# Shaping a nanobody against a bacterial UVR domain-containing protein

The target was a bacterial UVR domain-containing protein, or possibly one domain of it: MKSAYELAMERLAKGQPVVTLTDEQKKQLAEVDSTFKARIAEKELFLKGEIQKARSTGKFEEAESLEKQLASEIKRLQEDCETKKEKLRASFGK

The starting binder was a nanobody (VHH): QVQLQESGGGLVQAGGSLRLSCAASGSFSSIIGMGWYRQAPGKLRELVAAISSGGGTVYADSVKGRFTISRDNAKNTVYLQMNSLKAEDTAVYYCNALLRSAGLTFDYWGQGTQVTVSS

Structure prediction before any mutation:
């Protein structure tokens, strides 16, 4: 994920105005990050427990399926987080 | 079919306590985990706390030390003890469960219960 400095330098290189975020705008972005971080942590808690259980009982195909499910859900949540942050950032320039 | 029945919401003064309950019923093989989310107007629905079948827990930073999640496996019920309530805890609280049925996993949501903290 690009830092605020890197994003500002990209805008300058493209001839776009550099916009300083307000404290409220920074808070809104941080709230989105925190929301999705917590959803990811919940999925890890739930599915890692099920994966360990399946492995310990010899259900290796089930464990492999759950591992793929966890990876897919984390990827989806990460993509959703970035999408919501991009929409929020776009609203700041209006 | 599966139902999540929430109870225990209401109006409470700041500094007070409430205990939310959520019971899972219906056709499922096992509970993988249960938890609570909340949503205030104009905000994203956020995780408050979750507990897995193995007893592990996750809490939002904003509620650590004040809220405690627990469960009663015999009743398929999860509880949220909410202490030292603040105005910012005002929201609709939703029960969430990840259940196993017929070899698959499914997320279920309750209808929500209002918690209002007055100053």
């Amino acid at each position: 994920m690009k830092s605020a400095y890197e994003l500002a330098m990209e805008r300058l290189a493209k001839g776009q105005p550099v916009v300083t975020l307000t404290d409220e705008q920074k808070k809104q972005l941080a709230e989105v990050d925190s929301t999705f971080k917590a959803r990811i942590a919940e999925k890890e808690l739930f599915l890692k427990g099920e994966i360990q259980k399946a492995r310990s009982t010899g259900k290796f195909e089930e464990a492999e399926s759950l591992e793929k499910q966890l990876a897919s859900e984390i990827k989806r949540l990460q993509e959703d987080c970035e999408t919501k942050k991009e929409k929020l950032r776009a609203s700041f320039g209006k | 079919q599966v139902q999540l029945q929430e109870s225990g919401g209401g109006l409470v003064q700041a500094g007070g306590s409430l205990r939310l309950s959520c019971a899972a019923s219906g056709s499922f093989s096992s509970i993988i985990g249960m938890g609570w989310y909340r949503q205030a107007p104009g905000k994203l629905r956020e995780l408050v706390a979750a507990i897995s079948s193995g007893g592990g827990t996750v809490y939002a930073d904003s509620v650590k030390g004040r809220f405690t999640i627990s469960r009663d496996n015999a009743k398929n019920t999860v509880y949220l003890q909410m202490n030292s309530l603040k105005a910012e805890d005002t929201a609709v609280y939703y029960c969430n469960a990840l259940l196993r049925s017929a070899g698959l996993t499914f997320d279920y949501w309750g209808q929500g219960t209002q918690v209002t903290v007055s100053s």

The site lay on the target's helices. Nanobody CDR1 and CDR2 gathered around target Glu42, Leu45 and Phe46, while CDR3 reached target Lys43, Phe46, Glu50, Glu62 and Gln69. The framework rested mainly against the target helix from Glu31 to Glu42.

All structures and changes in binding here were computed, and none was checked by experiment. Each design was built on the template, meaning the best design so far, and compared with it. Substitutions always refer to the nanobody, and numbering runs sequentially along each chain rather than following an antibody scheme.

## 1. Ile51 to Leu

Ile51 in CDR2, which only grazed target Phe46, became leucine. Computed binding stayed about level, and the template was kept. Leucine was just as peripheral, so the target probably sensed little difference between these similar side chains.

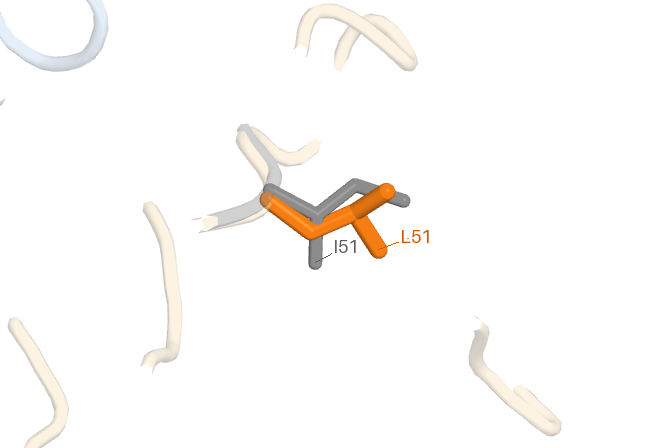
Ile51 to Leu, with the old side chain gray and the new one orange; target residues, blue in close-ups, are too distant to appear here. The close-ups each come from a single predicted structure, whose polar contacts are dashed; only those that persist from model to model count as bonds in the text.

## 2. Gly33 to Asp, Asp107 to Asn

Aspartate replaced CDR1's Gly33, which brushed target Phe46, and asparagine replaced CDR3's Asp107, which formed a salt bridge with target Lys43. The modelled interface deteriorated sharply, and no reliable binding position emerged. A carboxylate beside the aromatic ring may have been costly, though the two effects could not be separated.

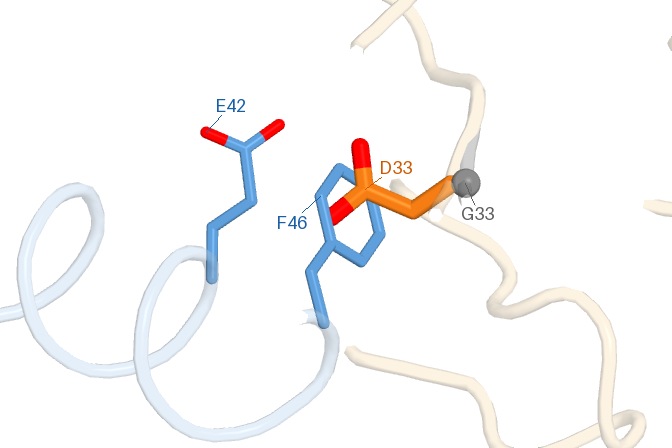
Gly33 to Asp, overlaid on the template's pose, with target Glu42 and Phe46.

## 3. Gly33 to Gln, Ser52 to Asp

Gly33, beside target Phe46, became glutamine, while Ser52 in CDR2, which rested against target Leu45 and Phe46, became aspartate. This was a far poorer predicted binder, with an uncertain placement. Extra bulk at position 33 or a charge against the hydrophobic patch could each have been responsible.

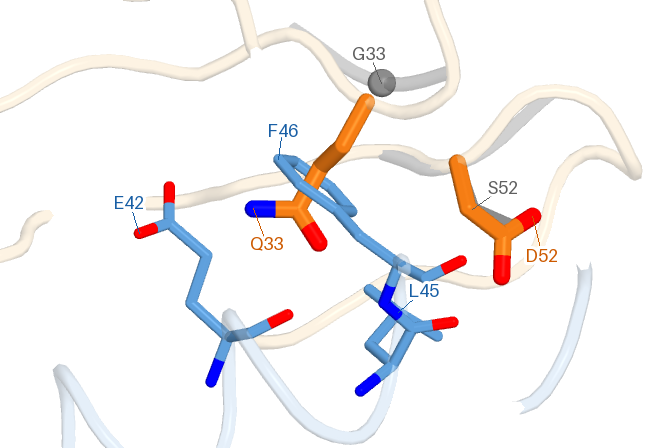
Gly33 to Gln and Ser52 to Asp on the template's pose, with target Glu42, Leu45 and Phe46.

## 4. Gly33 to Glu, Met34 to Ser

The CDR1 neighbours Gly33 and Met34, both in faint contact with target Phe46, became glutamate and serine. Computed binding went down steeply, leaving no dependable model of the complex. Glutamate may have crowded the ring, and losing a methionine that usually points into the nanobody core may have loosened the loop.

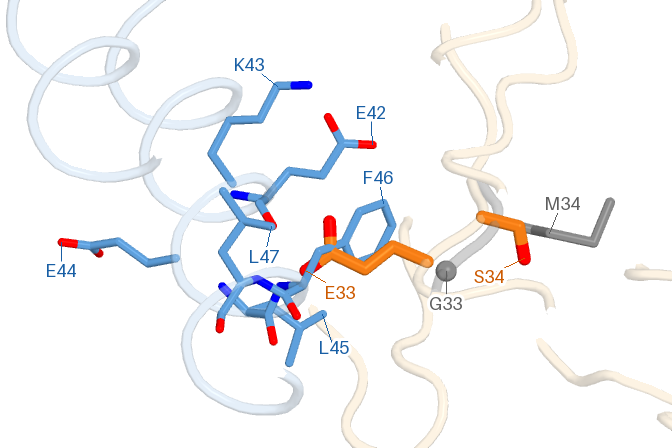
Gly33 to Glu and Met34 to Ser on the template's pose, with target residues Glu42 through Leu47.

## 5. Ile51 to Val, Ser52 to Val

Valine replaced both Ile51, at the fringe of target Phe46, and Ser52, which lay against target Leu45 and Phe46. The design was inferior by the score. Both valines kept the old partners, so the contacts did not explain the decline.

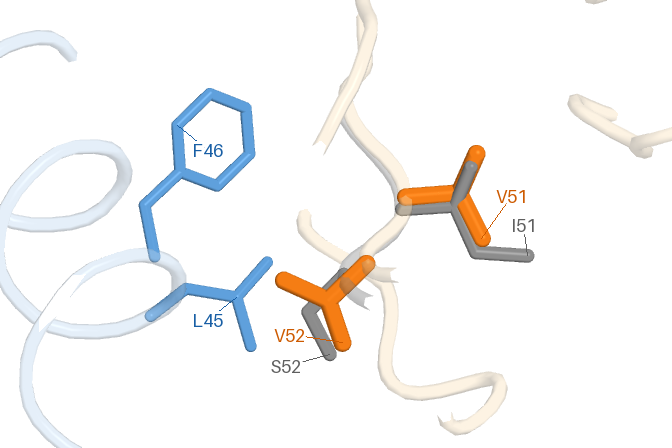
Ile51 to Val and Ser52 to Val, with target Leu45 and Phe46.

## 6. Ser52 to Leu

Ser52 alone was changed, putting leucine where serine had met target Leu45 and Phe46. The modelled interface deteriorated badly, and the nanobody could not be placed with confidence. Leucine suits such hydrophobic partners chemically, so the likelier problem was a lack of room.

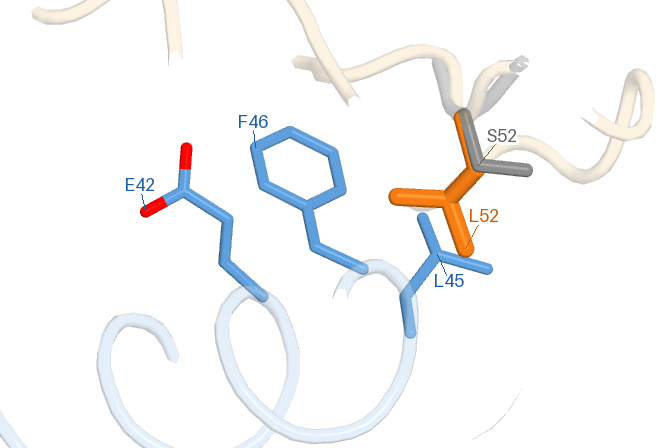
Ser52 to Leu on the template's pose, with target Glu42, Leu45 and Phe46.

## 7. Leu98 to Thr, Asp107 to Pro

In CDR3, threonine replaced Leu98, which leaned on target Phe46, and proline replaced Asp107, the salt-bridge partner of target Lys43. Computed binding went up, and this design became the template.

Thr98 still met target Phe46, whereas Pro107 had no lasting target contact. Nanobody Arg100 gained packing against target Leu66, and nanobody Thr105 lost its hydrogen bond to target Gln69. Proline restricts the backbone and threonine takes less space than leucine, so the loop may have settled more favorably, although neither substitution could be credited alone.

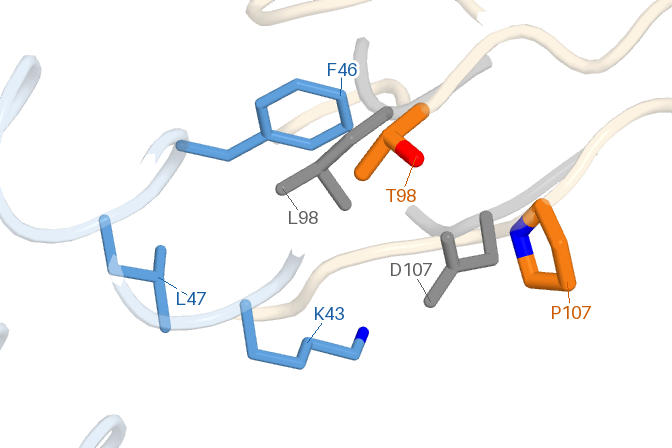
Leu98 to Thr and Asp107 to Pro, with target Lys43, Phe46 and Leu47.

## 8. Ile32 to Tyr, Arg100 to Lys

Ile32 in CDR1, which touched target Phe46 and Glu50, became tyrosine. Arg100 in CDR3, which paired with target Glu50 and Glu62 and lay against Leu66, became lysine. The result was a poorer predicted binder.

Tyr32 met target Leu47 and Glu50 but left Phe46, and Lys100 kept only the bridge to target Glu62. These losses apparently outweighed a new hydrogen bond from nanobody Ser53 to target Glu50.

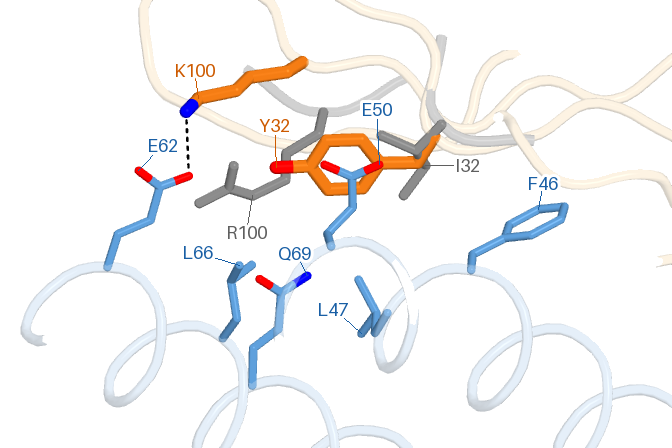
Ile32 to Tyr and Arg100 to Lys, with target Phe46, Leu47, Glu50, Glu62 and Leu66.

## 9. Gly103 to Leu

Gly103 in CDR3, which only skimmed target Gln69, became leucine. The modelled interface improved, and Leu103 joined Thr98 and Pro107 in the template. The new side chain settled against target Ser65 and Leu66, probably burying nonpolar surface that glycine, with no side chain, had left uncovered.

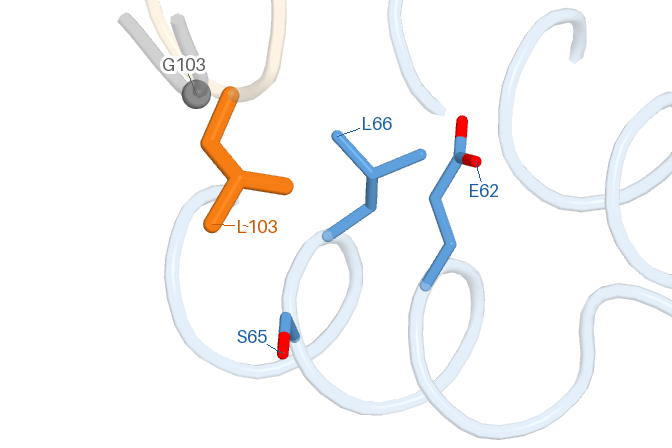
Gly103 to Leu, with target Glu62, Ser65 and Leu66.

## 10. Gly56 to Ile

Gly56 in CDR2, in marginal contact with target Leu45, became isoleucine. By the score, this design was far inferior.

Ile56 did pack against target Leu45, but packing was lost between nanobody Val58 and target Ala41, nanobody Arg100 and target Glu50, and nanobody Leu103 and target Ser65. Accommodating a branched residue may have distorted the loop and shifted the whole binder.

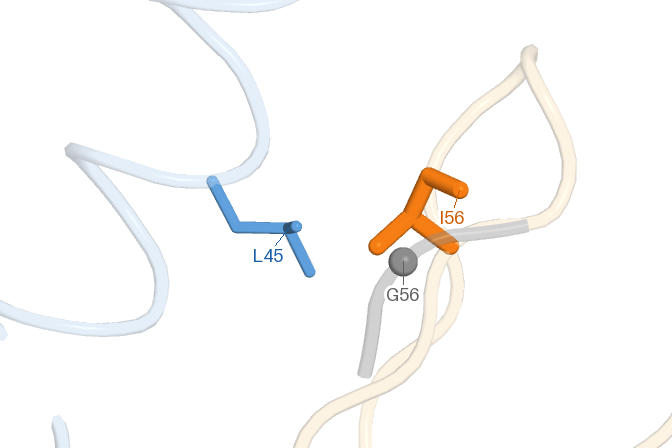
Gly56 to Ile, with target Leu45.

## 11. Gly33 to Phe, Thr98 to Ala

Gly33, which grazed target Phe46, became phenylalanine, and Thr98, which pressed on the same ring, became alanine. Computed binding went down heavily, with no trustworthy arrangement of the two proteins. Aromatic rings can stack, but there may have been no space for another here, and alanine may also have given up useful packing.

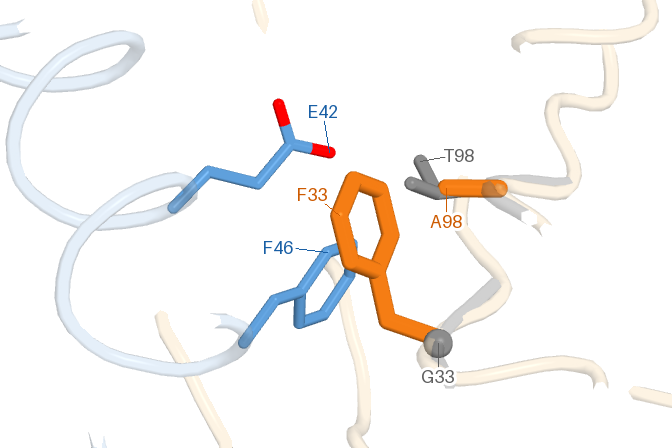
Gly33 to Phe and Thr98 to Ala on the template's pose, with target Glu42 and Phe46.

## 12. Gly33 to Trp, Thr57 to Ile

Tryptophan replaced Gly33 next to target Phe46, and isoleucine replaced CDR2's Thr57, which lightly touched target Leu45. This made a much poorer predicted binder whose position was unresolved. Crowding by the large indole ring was a plausible cause, though Ile57 could have contributed.

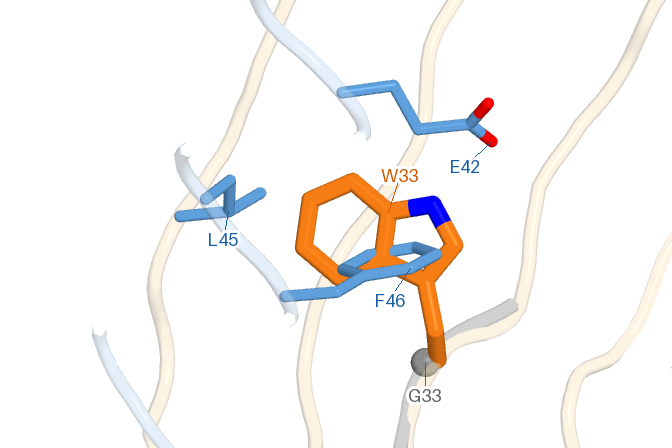
Gly33 to Trp on the template's pose, with target Glu42, Leu45 and Phe46.

## 13. Ala50 to Gly, Gly56 to Ser

In CDR2, Ala50, which sat against target Glu42 and Phe46, became glycine, while Gly56, at the edge of target Leu45, became serine. The modelled interface deteriorated severely, and no convincing pose was found. Either removing alanine's methyl group or restricting the backbone at position 56 might have unsettled the loop.

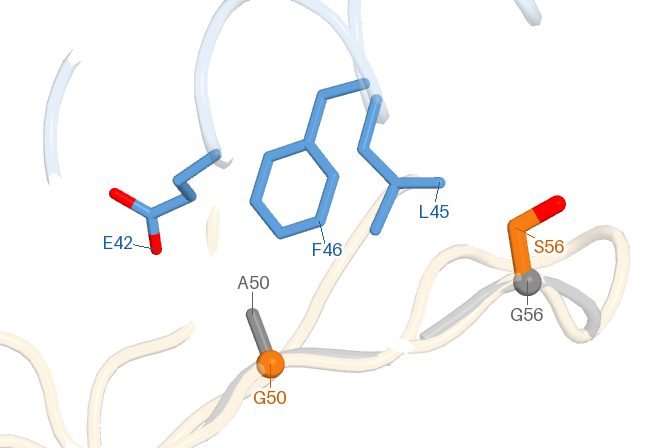
Ala50 to Gly and Gly56 to Ser on the template's pose, with target Glu42, Leu45 and Phe46.

## 14. Leu103 to Glu

Leu103, which covered target Ser65 and Leu66, became glutamate. Computed binding went down.

Glu103 only brushed target Gln69 and Glu73. Nanobody Ser53 gained a hydrogen bond to target Glu50, and nanobody Thr105 picked up target Leu47 and Glu73. However, nanobody Lys43 lost its salt bridge to target Glu31, and nanobody Leu44 and Val58 came away from target Thr35 and Ala41, respectively. The new contacts apparently could not make up for these losses and the missing leucine packing.

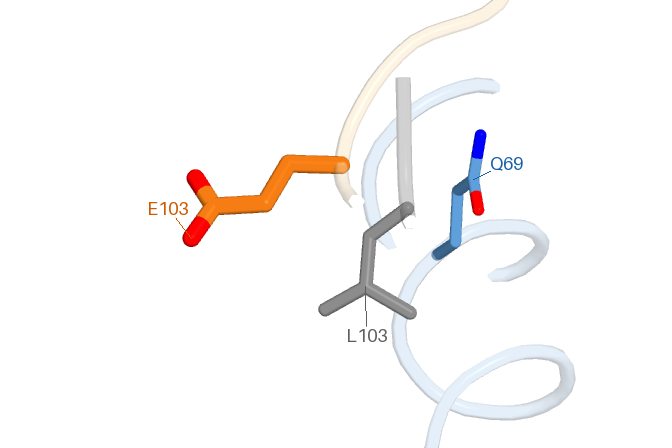
Leu103 to Glu, with the template overlaid on the new pose beside target Gln69.

## 15. Ala50 to Gly

Ala50 became glycine on its own, removing the methyl group that faced target Glu42 and Phe46. The design was greatly inferior by the score and had no reliable placement. This substitution was therefore enough to produce a decline like that of design 13, perhaps because the methyl group filled a small gap or steadied the backbone.

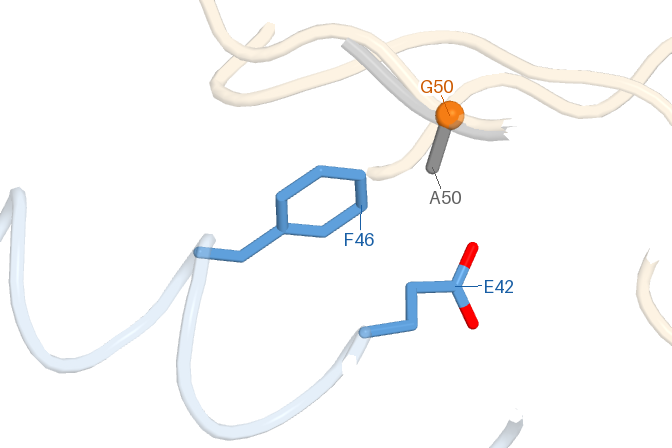
Ala50 to Gly on the template's pose, with target Glu42 and Phe46.

## 16. Thr98 to Tyr, Arg100 to Lys

Tyrosine replaced Thr98 against target Phe46, and lysine replaced Arg100, which engaged target Glu50, Glu62 and Leu66. The modelled interface deteriorated.

Tyr98 retained target Phe46 and added a hydrogen bond to target Lys43. Lys100 kept both salt bridges but lacked arginine's packing. Nanobody Ile32 also parted from target Phe46, and nanobody Leu103 from target Ser65, suggesting that close fit mattered more than the extra polar bond.

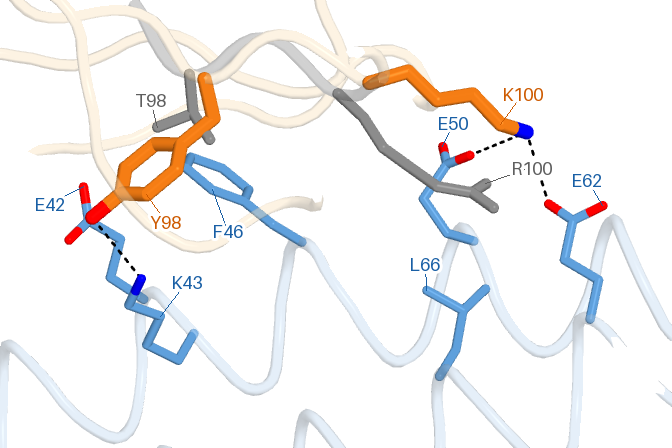
Thr98 to Tyr and Arg100 to Lys, with target Lys43, Phe46, Glu50, Glu62 and Leu66.

## 17. Gly33 to Ile, Leu103 to Gln

Gly33, bordering target Phe46, became isoleucine, and Leu103, resting on target Ser65 and Leu66, became glutamine. Computed binding went far down, and the geometry of the complex was uncertain. Crowding at position 33 and a more polar side chain at 103 may both have played a part.

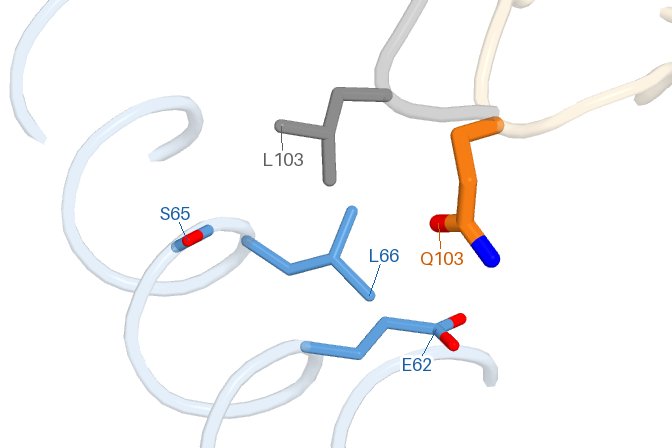
Leu103 to Gln on the template's pose, with target Glu62, Ser65 and Leu66.

## 18. Ala50 to Arg

Arginine replaced Ala50 opposite target Glu42 and Phe46. The result was a far poorer predicted binder with no well-defined pose. Although arginine could in principle pair with the glutamate, it was probably too large for a space that suited alanine.

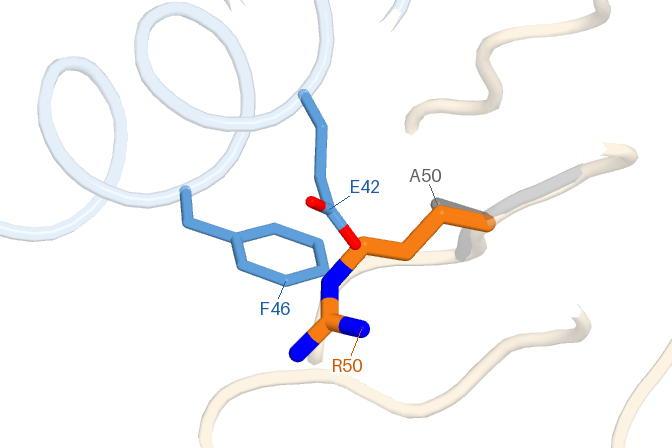
Ala50 to Arg on the template's pose, with target Glu42 and Phe46.

## 19. Leu103 to Lys

Lysine took the place of Leu103, the partner of target Ser65 and Leu66. This design was inferior by the score.

Lys103 made only glancing contact with target Gln69. Nanobody Thr105 gained a hydrogen bond to target Glu73, while nanobody Val58 lost target Ala41. Side chains of either charge had now left leucine's patch, pointing to a preference for nonpolar packing.

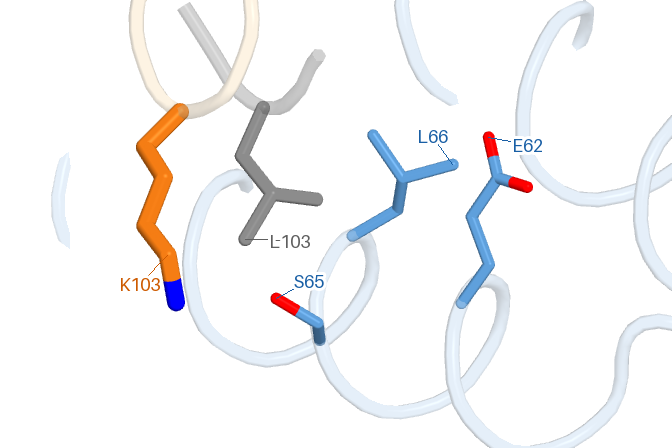
Leu103 to Lys, with target Glu62, Ser65 and Leu66.

## What this target wants from a binder

Design 9 was the best overall, carrying Leu98 to Thr, Gly103 to Leu and Asp107 to Pro. It was a better predicted binder than the starting nanobody, and its interface was modelled with confidence.

Its sequence was: QVQLQESGGGLVQAGGSLRLSCAASGSFSSIIGMGWYRQAPGKLRELVAAISSGGGTVYADSVKGRFTISRDNAKNTVYLQMNSLKAEDTAVYYCNATLRSALLTFPYWGQGTQVTVSS

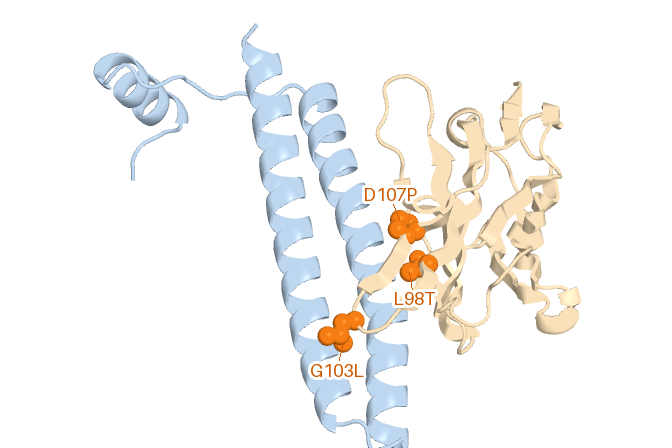
The final complex, with the target pale blue, the nanobody pale orange and the side chains that differ from the start as orange spheres.

The predictions favored small nanobody residues around target Glu42, Leu45 and Phe46: Gly33, Ala50, Ser52 and Gly56, flanked by packing from Ile32, Val58 and Thr98. In CDR3, they favored Thr98 and Pro107 as a pair, and a hydrophobic leucine at 103 against target Ser65 and Leu66. Nanobody Arg100 combined packing with salt bridges to target Glu50 and Glu62. Lysine there made fewer contacts, though it was never tested alone.

The framework supplied the rest of the modelled interface and was not varied. Its Tyr37 hydrogen-bonded to target Glu42, its Lys43 paired with target Glu31, and its Arg45 made a backbone hydrogen bond with target Arg39, while nanobody Leu44, Glu46 and Leu47 added packing.

The predictions argued against bulk at nanobody positions 52 and 56, glycine or arginine at 50, and either charge at 103. Every design that replaced Gly33 also fared far worse, although each carried a second substitution. Overall, they favored keeping the surface facing target Phe46 compact and adding hydrophobic contact where CDR3 met target Leu66.